# Nanobody substitutions against an IS110 family transposase

The target is an IS110 family transposase from an unclassified Clostridium.

Target sequence: MKGEGQLMIYVGIDVASTKHDCFIVNSEGEVIEEVFTIANNKAGFEKLLSKIPKVNKSKIKIGLESTGHYSNNIRNYLYEKGFNLVVLNPLSTNLYRKAQTLRKTKTDKIDAKMIAKILHTEDHKPYTNIIPYKRD

Starting nanobody, numbered sequentially rather than by an antibody scheme: QVQLQESGGGLVQPGGSLRLSCAASGSISSIYAMGWYRQTPGNQRELVATITDDGRTIYADSLKGRFTISRENAENTVYLQMNSLKPEDTAIYYCKYRPSLFTPSGSAYWGQGTQVTVSS

Backbone model:
């Protein structure tokens, strides 16, 4: 009952070696949390959890771009907490940037806002380029 | 400056139907999302349905199948068809309009609300 009518929540995470930038938006395009930084440790991951709306996890998608082993700690932490993780394909992110005509940065780097935007955009397509994270 | 005009509310018997409409006017440069929320006394507003600029619809899980949101081709008007109404659907229904993607909560516009009362 109290969780009914909840919008989807999209969390974009720009992974780096010692810290991560995060951005949180809902499916109506409303910013829940403007870009913020967390340390690449348990305290930082708990800070992220405190900012994610407390809704059914089926309404939450968390996206990261593939960046090698630096994402392992945060991916494992969030997976163990039961979140729906999505690892974004670099080709998909480049194509999305070009299709949106985003010229502000003129770089190949994808930030947390762009990752959240890709999650938001891809969630409604019949054929998605988003790959759910699964740990074996 | 944006105004939202809601209409279509009223008194209806259980099992009946109503169609709400919301027309946005004023300085409309874009419409990212339009939708409906409802509120009963002593409770927070809850999502009913919303539709985005690409036609994606989002419904509250408990209301799916009875309510249908749609958007006029002009894209400035959204409708809520409410069927099989129950006394529990009694509330003030508010239109919400968000012009742009990735904007703060305060950037959305709200209508004044239209009362829907389901009672015999």
């Amino acid at each position: 009952m109290k969780g009914e009518g909840q919008l989807m929540i999209y969390v974009g995470i720009d992974v780096a070696s010692t810290k991560h930038d995060c951005f949180i938006v809902n499916s109506e395009g409303e910013v829940i949390e403007e870009v913020f930084t967390i340390a690449n440790n348990k305290a930082g991951f708990e800070k992220l959890l405190s900012k994610i709306p407390k809704v059914n996890k089926s309404k939450i998608k968390i996206g990261l771009e593939s960046t090698g082993h630096y994402s392992n700690n945060i991916r494992n932490y969030l997976y163990e907490k039961g979140f729906n993780l999505v690892v974004l394909n670099p080709l998909s992110t480049n194509l999305y940037r070009k299709a949106q005509t985003l010229r502000k940065t003129k770089t190949d780097k994808i930030d947390a806002k762009m990752i959240a935007k890709i999650l938001h955009t891809e969630d409604h397509k019949p054929y998605t380029n988003i790959i759910p994270y699964k740990r074996d | 400056q944006v105004q939202l005009q809601e209409s279509g509310g009223g008194l209806v018997q259980p099992g009946g139907s109503l169609r709400l409409s919301c027309a946005a006017s004023g300085s409309i440069s874009s419409i990212y999302a339009m939708g409906w929320y409802r509120q009963t006394p002593g409770n927070q507003r809850e999502l009913v349905a919303t539709i985005t600029d690409d036609g994606r619809t989002i419904y509250a899980d408990s209301l799916k199948g009875r309510f249908t949101i749609s958007r006029e081709n002009a894209e400035n008007t959204v409708y809520l068809q409410m069927n099989s109404l129950k006394p529990e659907d009694t509330a003030i229904y508010y239109c919400k309009y968000r012009p742009s993607l990735f904007t703060p909560s305060g950037s959305a516009y709200w209508g004044q609300g239209t009362q829907v009362t389901v009672s015999s």

Every structure and binding outcome here comes from prediction, not measurement.

## Step 1: R56Y

Is R56Y, in the binder's CDR2, likely to harm binding? Yes, it is predicted to be very harmful. Arg56 hydrogen-bonds to target His120, including its backbone, and rests against target His124. With tyrosine, the binder has no reliable placement, perhaps because the rigid ring cannot reproduce those bonds in this setting.

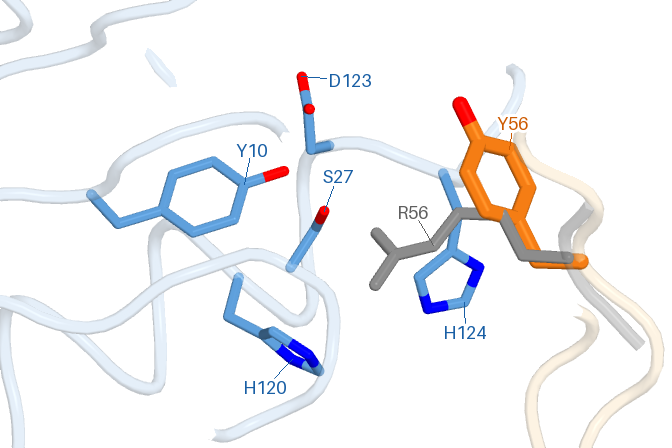
R56Y overlaid on the earlier pose, with the old side chain gray, the new one orange, and target residues including His120 and His124 blue. The close-ups each come from a single predicted structure, whose polar contacts are dashed; the text goes by what most predictions agree on, which may be fewer bonds.

## Step 2: I58L

Will I58L, in CDR2, let the binder engage the target more strongly? No, far less strongly, by prediction. Ile58 nestles against target Leu7 and Ser27, whereas the leucine variant cannot be placed with confidence. Both residues are hydrophobic, so isoleucine's branching may be what matters.

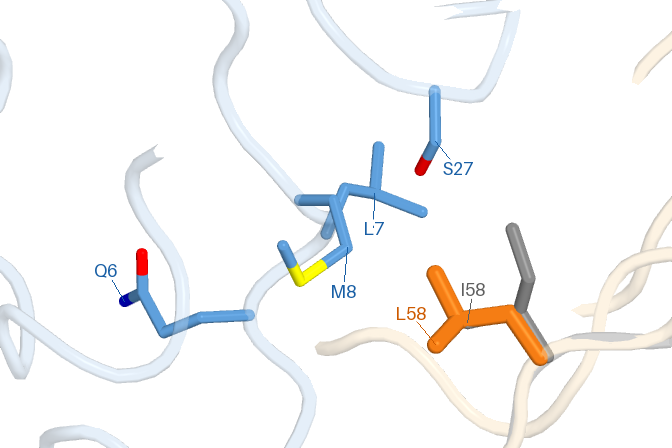
I58L overlaid on the earlier pose, beside target Leu7 and Ser27.

## Step 3: D54Y

Could D54Y, in CDR2, hurt the interaction? Yes, it is expected to hurt badly. Asp54 has no consistent target contact, yet tyrosine leaves the docking uncertain. The contacts do not explain this loss.

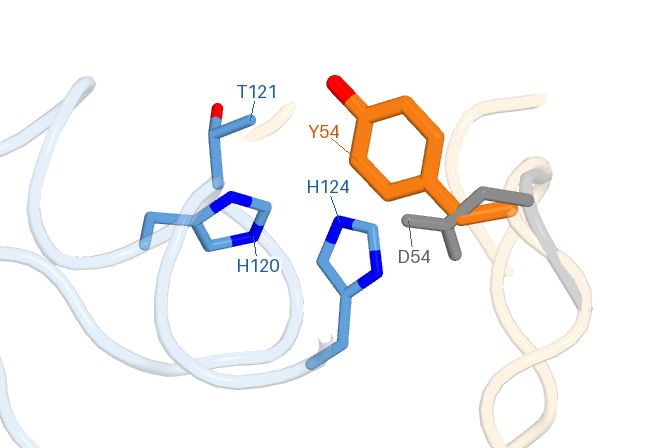
D54Y overlaid on the earlier pose, near target His120, Thr121 and His124.

## Step 4: T103Y

Is T103Y, in CDR3, likely to be harmful? Yes, predicted binding falls. Thr103 forms backbone-to-backbone hydrogen bonds with target Gly29 and Val31, and the variant has no dependable pose. Threonine's beta-branched side chain may favor the extended shape this pairing needs.

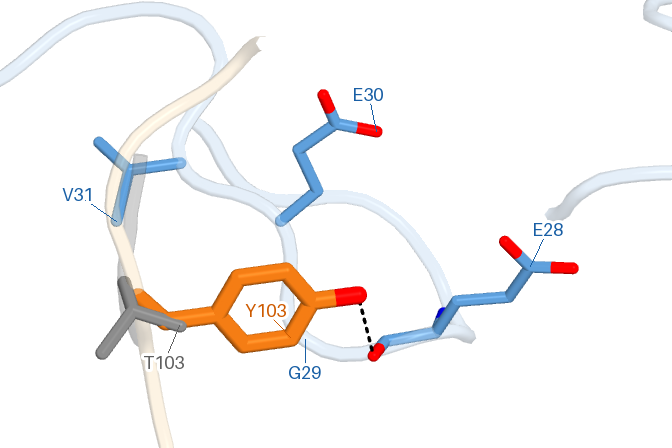
T103Y beside target Gly29, Glu30 and Val31.

## Step 5: R56Q

Will R56Q make the binder engage more strongly? No, it is modelled to bind less strongly. Glutamine still touches target His124 and hydrogen-bonds to its backbone, but arginine's bonds to target His120 disappear. Binder Asp61 also loses its salt bridge to target Lys59. The shorter, neutral residue seems only a partial replacement.

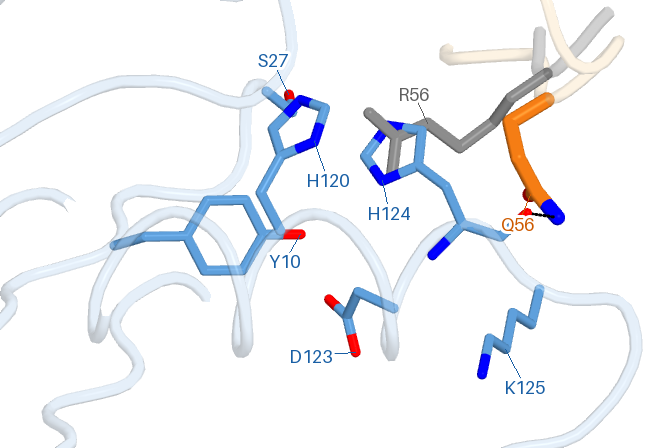
R56Q with target His120, Asp123 and His124.

## Step 6: I58S

Might I58S hurt the interaction? Yes, the predicted damage is large. The fit of Ile58 against target Leu7 and Ser27 gives way to an uncertain pose. Small, polar serine probably cannot cover this patch and, like leucine, lacks isoleucine's shape.

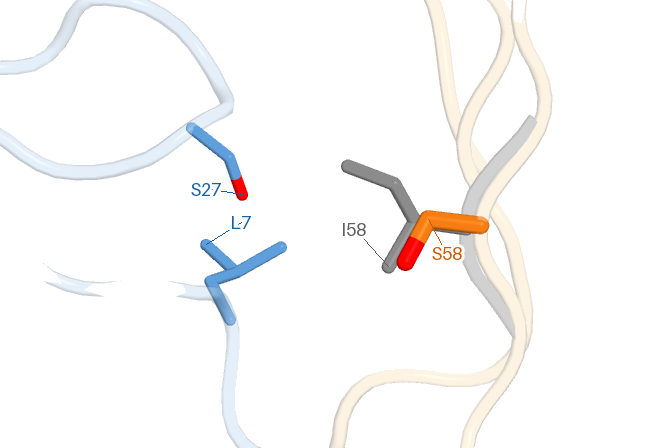
I58S overlaid on the earlier pose, with target Leu7 and Ser27.

## Step 7: Y32T

Is Y32T, in CDR1, likely to harm binding? No, it is predicted to be beneficial, and the variant becomes the running best. Tyr32 lies against target Glu28 and His120, hydrogen-bonding to the latter, while threonine makes no lasting contact.

Binder Phe102 now reaches target His120 and leaves target Phe23. Binder Arg56 loses a bond to His120, and binder Leu101 leaves target Lys117. Removing the ring may let CDR3 settle better, though the contacts alone do not explain the gain.

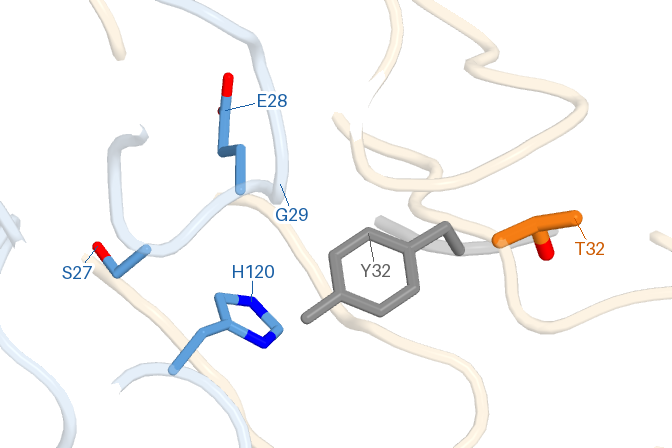
Y32T near target Glu28 and His120.

## Step 8: D54S

Will D54S let the binder engage more strongly? Yes, stronger binding is predicted, and it joins Y32T in the running best. Asp54 by now hydrogen-bonds to target His124. Serine bonds to that residue's backbone and sits against it, and binder Thr52 also gains contact there, although binder Asp61 loses its salt bridge. A small, uncharged side chain may let CDR2 approach more closely.

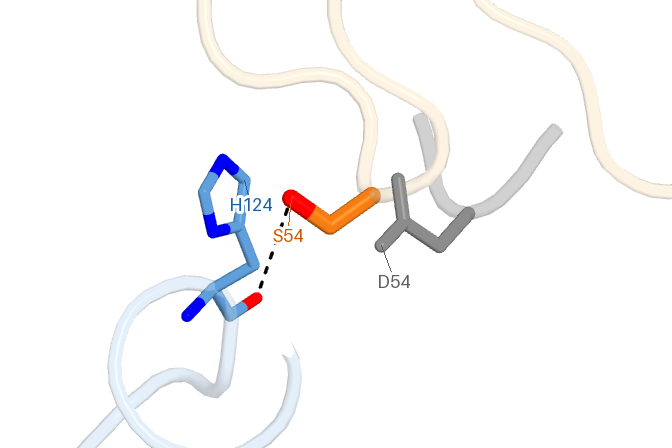
D54S beside target His124.

## Step 9: T52Y

Would T52Y, in CDR2, hurt the interaction? Yes, severely, according to the prediction. Thr52 leans on target His124, but with tyrosine no convincing arrangement emerges. There may be too little room for an aromatic ring.

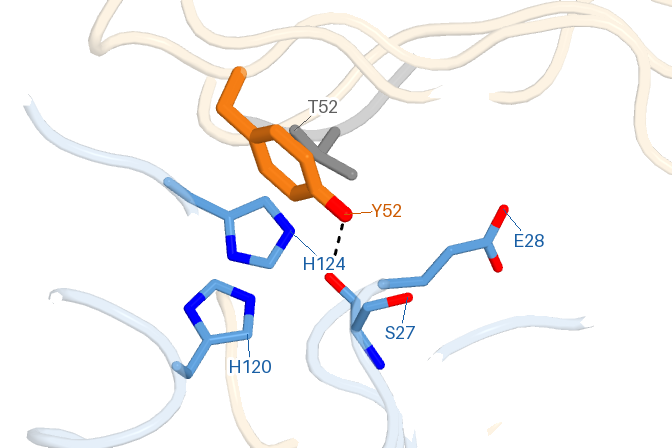
T52Y among target Ser27, Glu28, His120 and His124.

## Step 10: A33S/R56Y

Is A33S/R56Y, spanning CDR1 and CDR2, likely to be harmful? Yes, computed binding weakens. Ala33 rests on target Glu28, which serine only grazes. Tyr56 keeps contact with target His124 but lacks the bonds Arg56 now makes to the backbone of target Asp123 and Lys125. Binder Thr52 and Ser54 also stop packing against His124. These losses may contribute, but neither substitution is tested alone here.

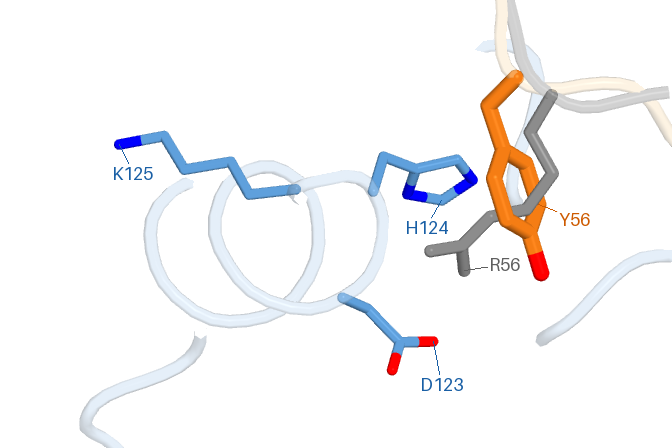
R56Y with target Asp123, His124 and Lys125.

## Step 11: T32Y/S105P

Will T32Y/S105P, in CDR1 and CDR3, strengthen engagement? No, it is predicted to be far weaker. Beforehand, Thr32 has no stable contact and Ser105 touches target Glu30; afterwards, the binder's placement is unresolved. Tyrosine undoes an earlier gain and proline may distort CDR3, but their effects cannot be separated.

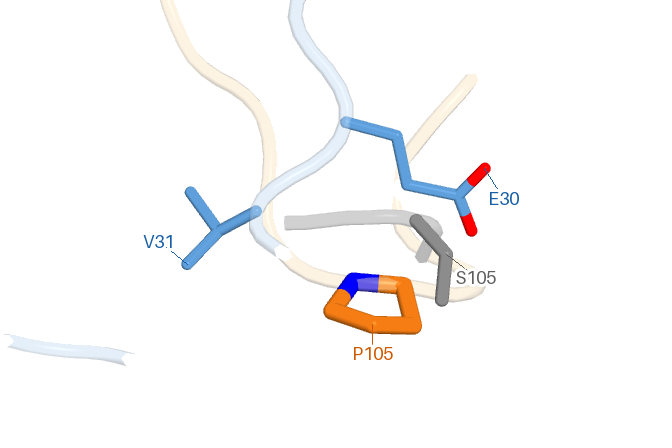
S105P beside target Glu30 and Val31.

## Step 12: T52L/R56Y

Could T52L/R56Y hurt the interaction? No, it is actually expected to help, and both substitutions enter the running best. Leu52 keeps threonine's contact with target His124 as the pose shifts. Tyr56 also touches His124, but exchanges arginine's bonds for packing along target Gly3, Glu4 and Gly5, with hydrogen bonds to the backbone of the last two.

Binder Thr57 gains backbone pairing with target Gly3 and Gly5, while binder Ser54 loses its packing on His124. Since R56Y fares poorly in both variants containing Thr52, leucine may help the ring reach this glycine-rich loop, where the backbone is accessible. The credit belongs to the pair.

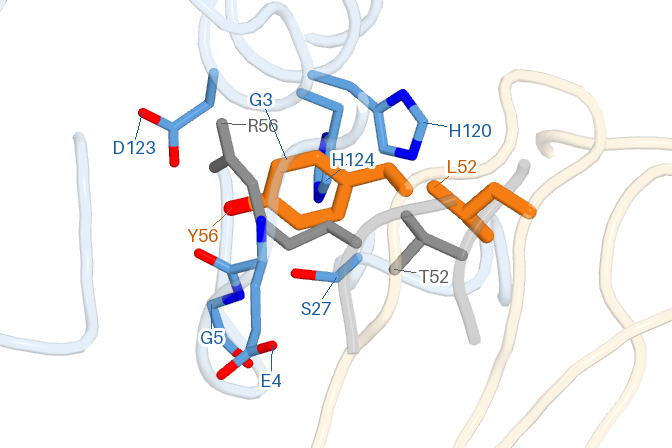
T52L/R56Y with target Gly3, Glu4, Gly5 and His124.

## Step 13: I58F/R98S

Is I58F/R98S, in CDR2 and CDR3, likely to harm binding? Yes, the predicted harm is large. Arg98 forms a salt bridge with target Glu30, whereas serine merely brushes target Glu28. Phe58 retains target Leu7 and Ser27 but trades Gln6 for Met8 and His124. The pose shifts, and binder Tyr56 leaves target Gly3 and Glu4. Lost charge and added bulk may both contribute.

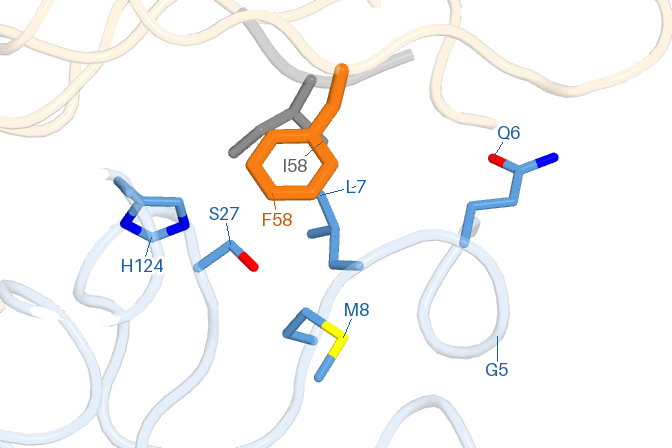
I58F among target Gln6, Leu7, Met8, Ser27 and His124.

## Step 14: A33S

Will A33S alone let the binder engage more strongly? No, about as strongly in the prediction, so the running best keeps alanine. Ala33 now only skims target Glu28, and serine adds a hydrogen bond to its backbone. That bond may just repay the cost of taking a hydroxyl out of water.

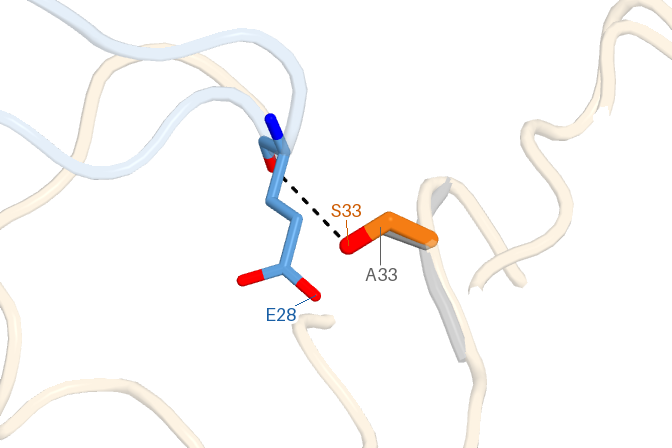
A33S beside target Glu28.

## Step 15: Y59N/R98K

Might Y59N/R98K, in CDR2 and CDR3, hurt the interaction? Yes, it is expected to hurt greatly. Tyr59 lies against target Glu4 and pairs with the backbone of Gly5, while asparagine hardly reaches target Gln6. Lys98 still touches target Glu30 but loses the salt bridge despite its positive charge. Binder Tyr56 also loses target Gly3 and Glu4, so two regions appear to loosen together.

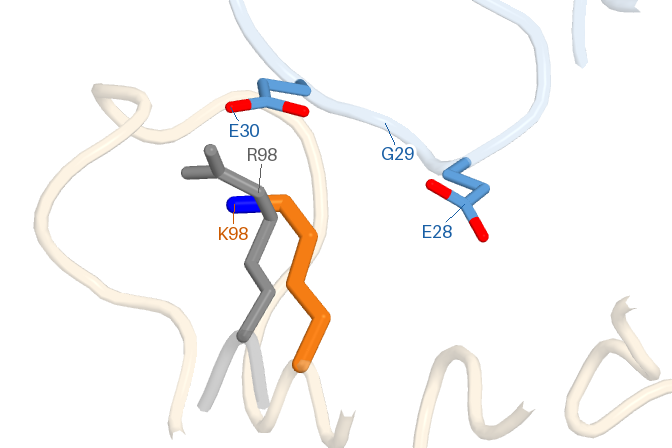
R98K with target Glu28, Gly29 and Glu30.

## Step 16: I58S/L101R

Is I58S/L101R, in CDR2 and CDR3, likely to be harmful? Yes, predicted binding drops sharply, and the binder docks differently. Position 58 abandons target Gln6, Leu7 and Ser27 for a faint contact with Val31. Leu101 touches target Gly29, whereas arginine bonds to the backbone of target Ile32 and forms salt bridges with Glu33 and Glu34. These new pairings apparently cannot make up for the original fit.

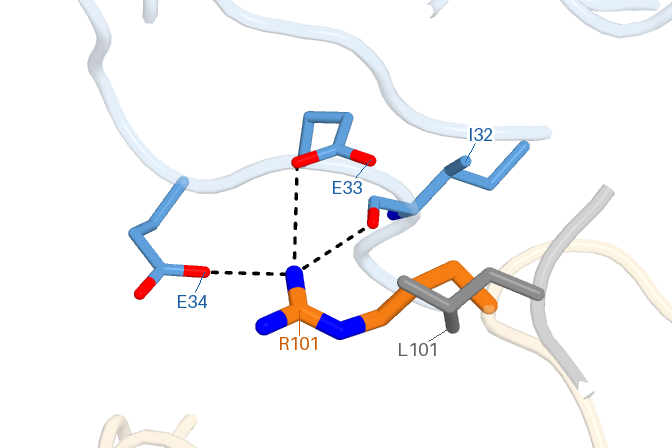
L101R with target Ile32, Glu33 and Glu34, the old binder overlaid on the new pose.

## What this target wants from a binder

The best design carries Y32T/T52L/D54S/R56Y. Its interface is confidently modelled, and its predicted binding is far better than the starting nanobody's.

Final sequence: QVQLQESGGGLVQPGGSLRLSCAASGSISSITAMGWYRQTPGNQRELVATILDSGYTIYADSLKGRFTISRENAENTVYLQMNSLKPEDTAIYYCKYRPSLFTPSGSAYWGQGTQVTVSS

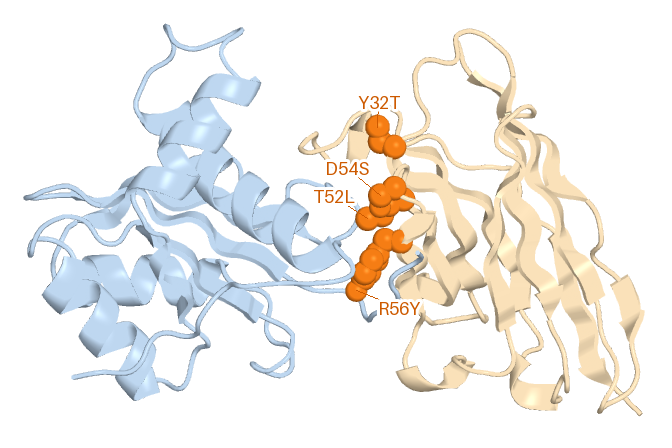
The final complex, with the target pale blue, the binder pale orange and the changed side chains as orange spheres.

The predictions favor positive charges and hydrogen-bond donors around target Glu28 and Glu30. Binder Lys96 and Arg98 supply salt bridges, while Tyr37 and Thr50 supply hydrogen bonds. Binder Phe102 and Thr103 pair with the backbone of that loop, and the Phe102 ring covers target Val25, Lys117 and His120.

Near the target's N-terminus, they favor binder tyrosines at 56 and 59, backbone pairing through 57 and 59, and Ile58 alongside Leu47 against target Leu7. Tyr56 appears in an improvement only with Leu52, which rests on target His124. Binder Asp61 and Lys64 add salt bridges to target Lys59 and Glu4, respectively, and small polar residues suit binder positions 32 and 54.

The predictions disfavor replacing binder Ile58, even with leucine, and placing tyrosine at 32, 52, 54 or 103. Changes to binder Tyr59, Arg98, Leu101 and Ser105 also look risky, although that evidence comes only from paired substitutions.